The target, an SRPBCC family protein from Natrinema: MTRHISETQVRHWLDDTAIRNVTPHTDEDTEFNFQVELSKLPVHVVKETEFGPIRIVGRSGFDTDRAQNLLRDDQRRSELLEYVGPMLAATPGFYTFLDEDGVSCQLREAETVQVEYRVYPDGASQQALMDGIMSIATSMRYVRNVVVAVAQSD

The starting design, an 88-residue minibinder: MSKKEKEEIKKESEKLDKELEKDVKKLIKVLRKEPTEETRKERKRLFEEIQDLAAKLADLGMIPKAMGAELILRKEYRKFYRRIEKKQ

The binder's second helix meets the target around D16, A18 and S39, while its third follows a helical face running from Q126 past M134 to V146. All structures and binding effects here are computed predictions, not measurements. Each step replaces binder residues in the running best, initially the starting design, and the residues they contact are the target's.

Loop residue A58 grazes target N145, and P64 in helix 3 has no steady partner. Does A58S/P64I make a worse binder than the running best?

Prediction: No, it binds about the same, and neither replacement is kept. S58 hydrogen-bonds to N145 and I64 stays unengaged. Binder E48 gains a salt bridge to R20, but binder Q51 loses its hydrogen bond to R141, perhaps evening things out.

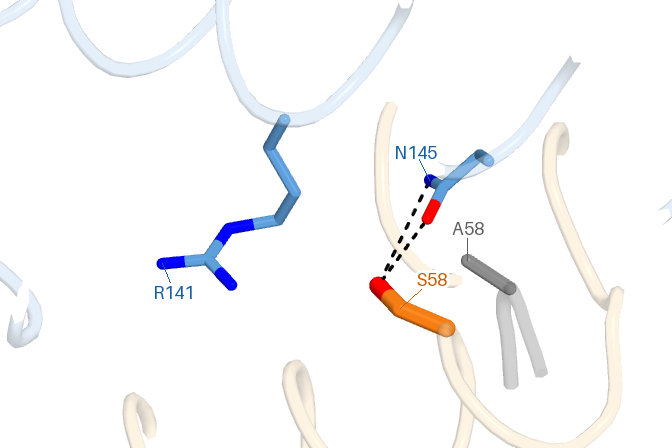
A58S near target R141 and N145, with the old side chain gray, the new one orange and target residues blue. Dashes in these pictures mark polar contacts in a single prediction; the text follows the consensus of the predictions, so the two can differ.

F47 in helix 2 rests against target A18, L38 and M134; E70 in helix 3 hydrogen-bonds to T138 and pairs with R141. If F47R/E70R were the only difference, would binding remain the same?

Prediction: No, it would fall sharply. No reliable pose emerges. Plausibly, one arginine brings charge into a hydrophobic patch while the other repels target R141.

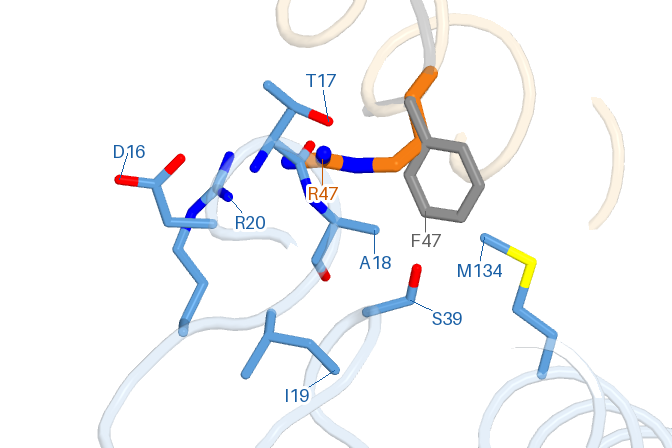
F47R laid onto the earlier pose, near target A18, R20 and M134.

A55 in helix 2 brushes target R141, and Y77 in helix 3 leans on M134. Is A55F/Y77E a weaker or stronger partner?

Prediction: Much weaker, it appears. Its placement is uncertain. Phenylalanine may crowd the interface, and glutamate is probably a poor neighbour for methionine.

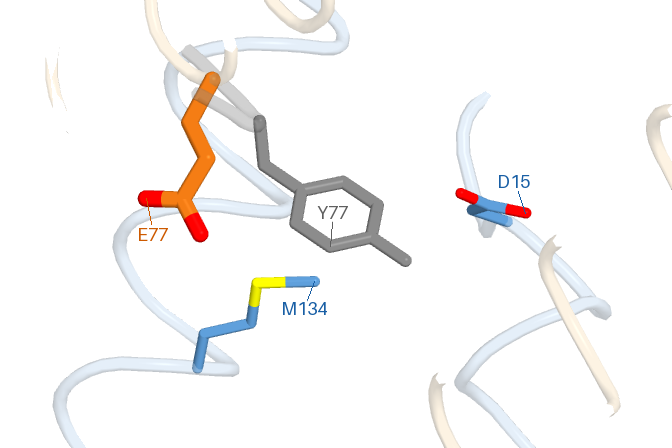
Y77E laid onto the earlier pose, near target D15 and M134.

A58 grazes target N145, and M67 in helix 3 lies against Y142. Could A58S/M67H weaken the interaction?

Prediction: Unlikely; it should strengthen it, and this becomes the running best. S58 hydrogen-bonds to N145, H67 keeps the Y142 contact, and binder E48 pairs with R20. Since A58S brought no gain alongside P64I, histidine's ring against tyrosine may be what helps, though it is not tested alone.

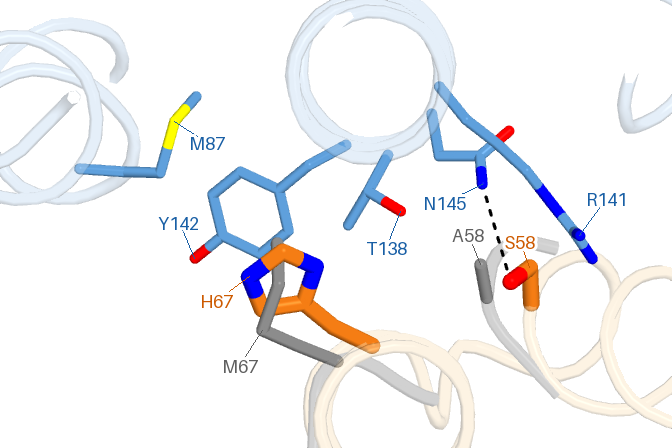
M67H and A58S with target M87, T138, Y142 and N145.

Loop residue L60 has no steady partner, while E70 bonds to target T138 and R141. Should we prioritize making L60P/E70L?

Prediction: Yes; binding rises, and both replacements join the running best. P60 settles against target Y83 and A149, L70 against T138, and binder F47 against L38 and M134. Proline may stiffen the loop, and nonpolar packing may outweigh the lost salt bridge, since burying charge is costly.

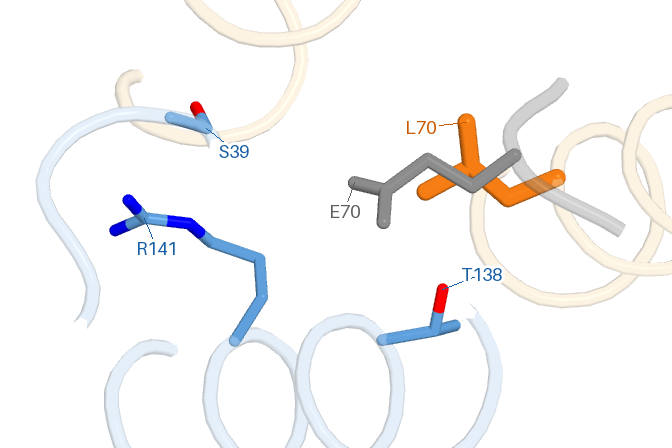
E70L with target S39, T138 and R141.

A54 in helix 2 makes a backbone hydrogen bond to target N145; R78 in helix 3 touches Q127 and pairs with D131. Is the binder worse after A54S/R78E?

Prediction: Yes, it binds far worse, with no dependable pose. Glutamate may repel target D131, although the serine could share the blame.

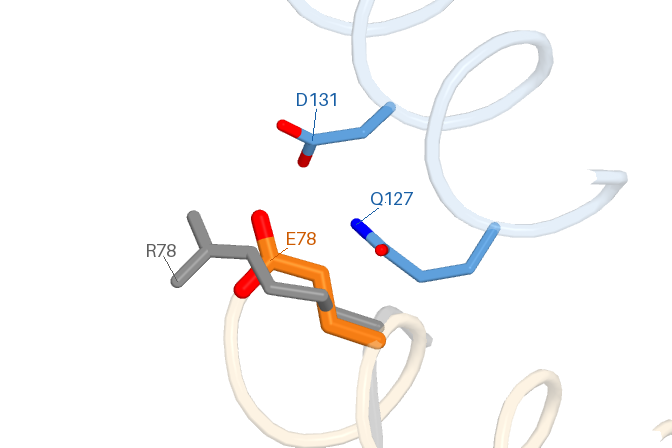
R78E laid onto the earlier pose, near target Q127 and D131.

K44 in helix 2 touches target T17, near the similarly charged R20; R74 in helix 3 pairs with D131 and lies along M134 and S135. With K44V/R74Q alone, would binding remain the same?

Prediction: No, it would drop steeply. The binder docks differently, with V44 skimming T17 and M134, and Q74 touching M87, A90 and T91 while hydrogen-bonding to S135 and S139. The two long, charged side chains may have helped hold the earlier arrangement.

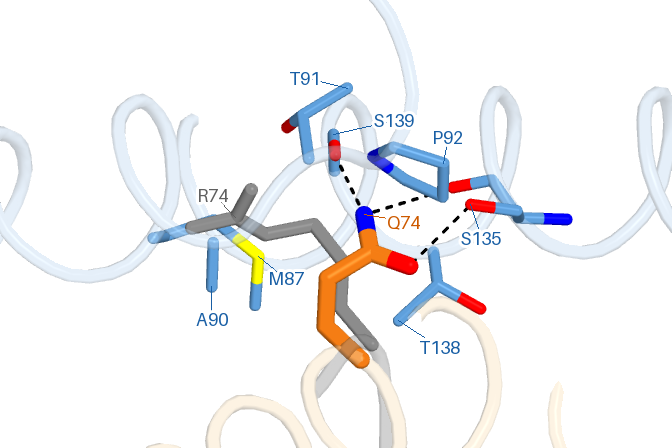
R74Q near target M87, S135 and S139, with the old binder laid onto the new pose.

P60 contacts target Y83 and A149, and H67 now sits among M87, T138 and Y142. Is P60L/H67F a weaker or stronger partner?

Prediction: Weaker, it appears. F67 keeps the same neighbours, but L60 trades proline's packing for a backbone hydrogen bond to Q152, making the loop the likelier cause.

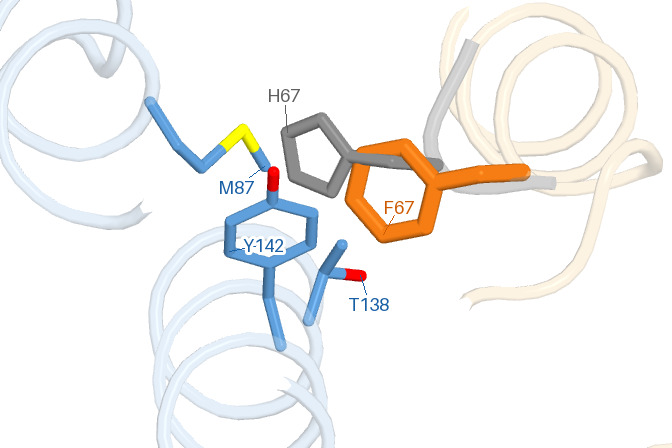
H67F with target M87, T138 and Y142.

R40 in helix 2 pairs with target D16 and touches T17; S58 now only brushes A149 and Q152. Could R40Y/S58D weaken the interaction?

Prediction: Yes, it likely weakens it greatly. Without a trustworthy pose, contacts cannot say why; tyrosine's bulk and aspartate's charge are both candidates.

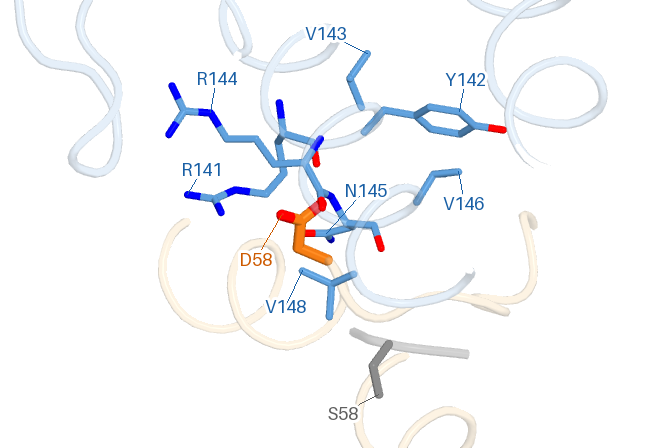
S58D laid onto the earlier pose, near target R141, N145 and V148.

A55 now rests on target R141, and R78 engages Q127 and D131. Does A55R/R78N deserve priority?

Prediction: No; binding falls a long way. The binder shifts, leaving R55 without a steady partner and N78 against Y142. Arginine may be too large and too positive to sit beside target R141.

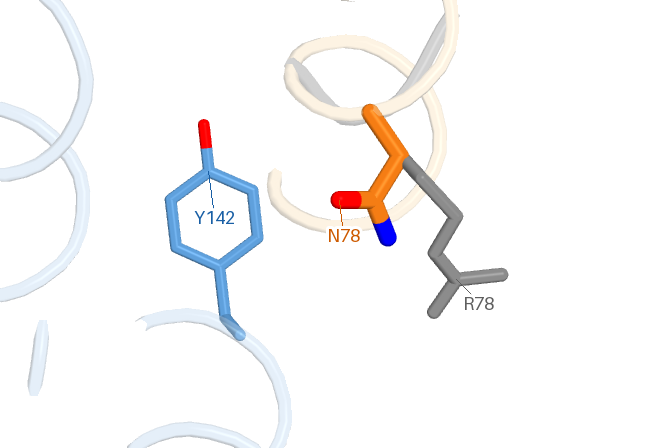
R78N near target Y142, with the old binder laid onto the new pose.

R40 and R78 form salt bridges with target D16 and D131, respectively. Is the binder worse after R40Q/R78A?

Prediction: No, it binds about the same, and the running best stands. Both bridges vanish, while Q40 still touches T17 and A78 touches Q127. Neither bridge seems essential, perhaps because water competes for these charges.

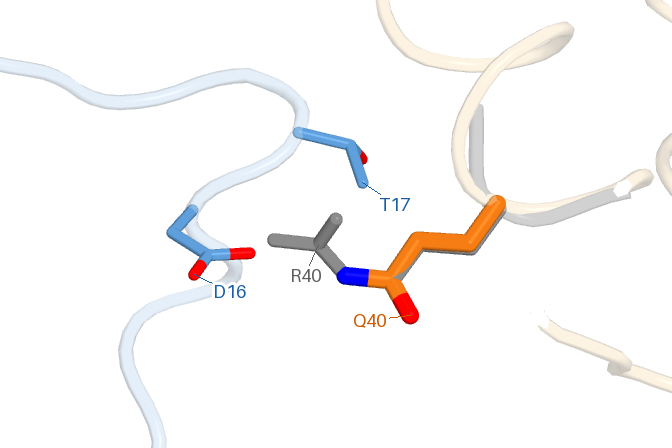
R40Q with target D16 and T17.

P60 lies against target Y83 and A149, while L71 in helix 3 has no lasting contact. If only P60L/L71H changed, would binding hold steady?

Prediction: No, it would decrease. H71 finds no partner, and L60 again exchanges packing for a backbone bond to Q152. Binder A54 also loses its bond to N145, suggesting a less well seated loop region.

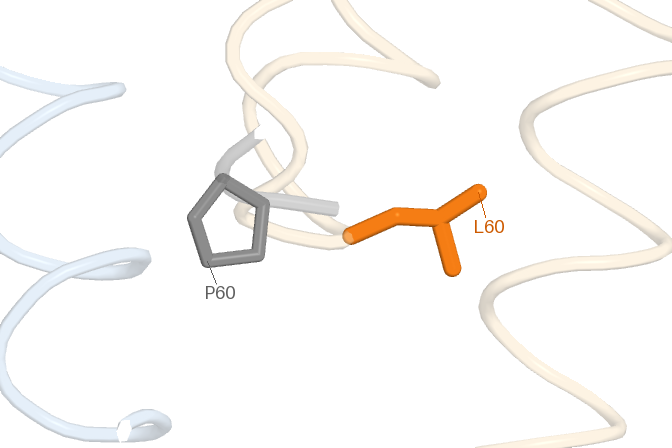
P60L, with the old binder laid onto the new pose and no target residue near enough to draw.

Q51 in helix 2 touches target S39, and P60 meets Y83 and A149. Is Q51M/P60L a weaker or stronger partner?

Prediction: Weaker, it seems. M51 still touches S39, but L60 has no steady contact. P60L has now lost ground with different companions, which points to the value of proline.

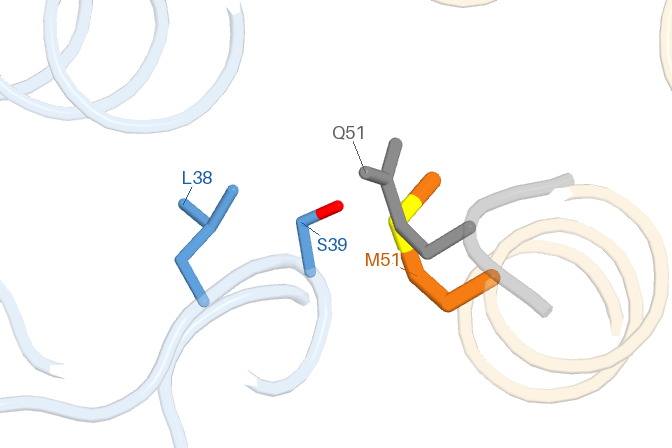
Q51M with target L38 and S39.

F47 covers target A18, L38 and M134, and R74 contacts D131, M134 and S135. Could F47T/R74A weaken the interaction?

Prediction: Yes, it likely does. In a shifted pose, T47 retains only A18 and A74 just reaches T138. New polar contacts from binder Q51 and D52 apparently cannot make up for the lost packing around target M134.

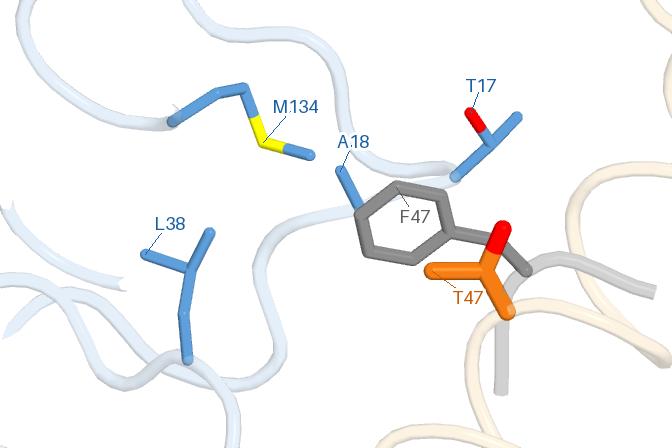
F47T with target A18, L38 and M134.

Loop residue L57 skims target N145, and R78 engages Q127 and D131. Should we prioritize L57A/R78L?

Prediction: No particular reason; binding is about unchanged, and neither is kept. A57 makes a backbone hydrogen bond to N145, and L78 lies against Q127 and D131, again suggesting that this position needs no positive charge.

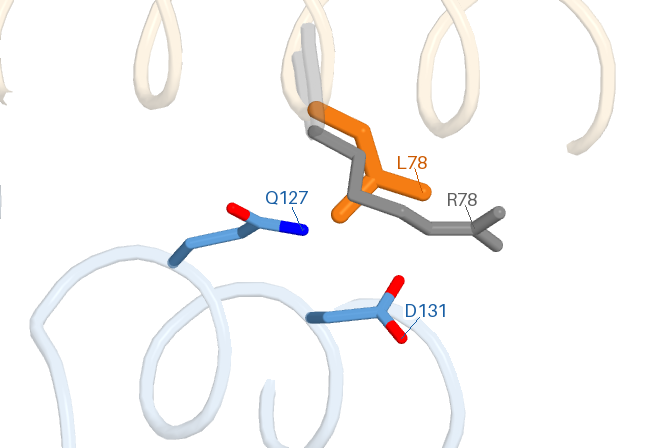
R78L with target Q127 and D131.

The binder's terminal M1 touches target Q152 and makes a backbone hydrogen bond to D154; R74 pairs with D131 beside M134 and S135. Is the binder worse after M1R/R74N?

Prediction: No, it binds about the same, so the running best stays. R1 only brushes Q152 and D154. N74 keeps the M134 contact and hydrogen-bonds to T138, which may offset the lost salt bridge.

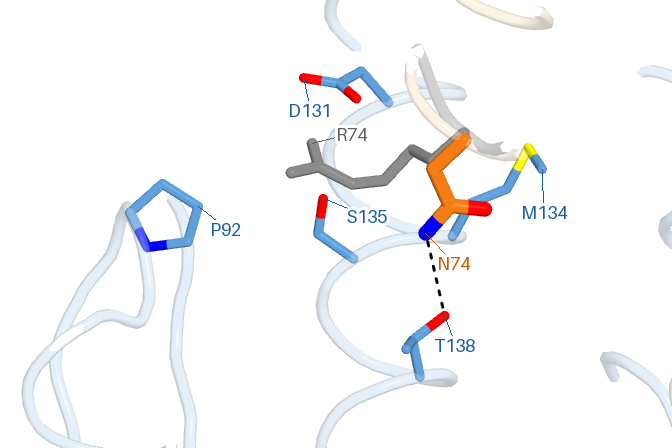
R74N with target D131, M134, S135 and T138.

R78 meets target Q127 and D131; Y81, late in helix 3, hydrogen-bonds to D15 and rests on Q126, Q127 and M130. With just R78H/Y81H, would binding remain the same?

Prediction: No, it would decrease greatly. H78 hydrogen-bonds to Q127 and H81 keeps tyrosine's partners, so local contacts explain little. The pose does shift, and binder A54 and A55 lose their hold on N145 and R141, which may contribute.

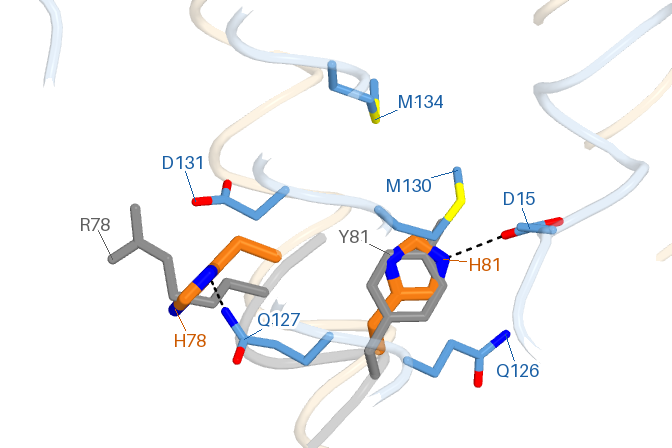
Y81H and R78H with target D15, Q126, Q127, M130 and D131.

The best design overall carries A58S/L60P/M67H/E70L and is predicted to bind far better than the start: MSKKEKEEIKKESEKLDKELEKDVKKLIKVLRKEPTEETRKERKRLFEEIQDLAAKLSDPGMIPKAHGALLILRKEYRKFYRRIEKKQ

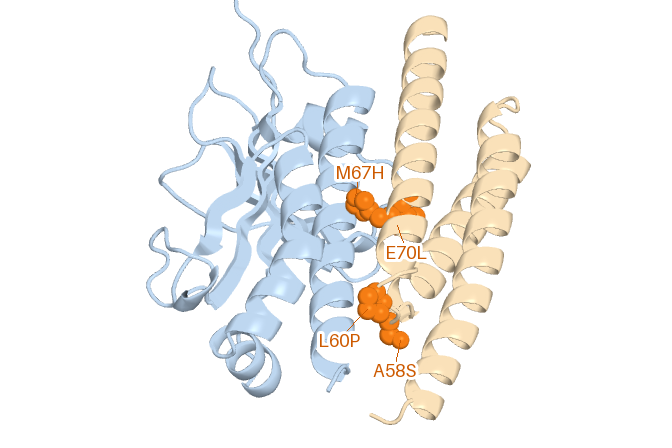
The final complex, with the target pale blue, the binder pale orange and side chains that differ from the start as orange spheres.

What, then, does this target want? Because replacements come in pairs, individual roles remain inferences. The predictions favor packing along the target's helices: binder P60 against Y83 and A149, a ring such as H67 among M87, T138 and Y142, and nonpolar L70 against T138. They also favor keeping the binder's aromatic F47 and Y77 around M134, Y81 between D15 and M130, and small alanines at 54 and 55.

The salt bridges from binder positions 40, 74 and 78 look negotiable: glutamine is tolerated at 40, asparagine at 74, and alanine or leucine at 78, although other variants at each fare badly. The predictions favor avoiding charged substitutes for the aromatics around target M134, like charges facing target R141 or D131, bulk at binder position 55, and a return to leucine at 60.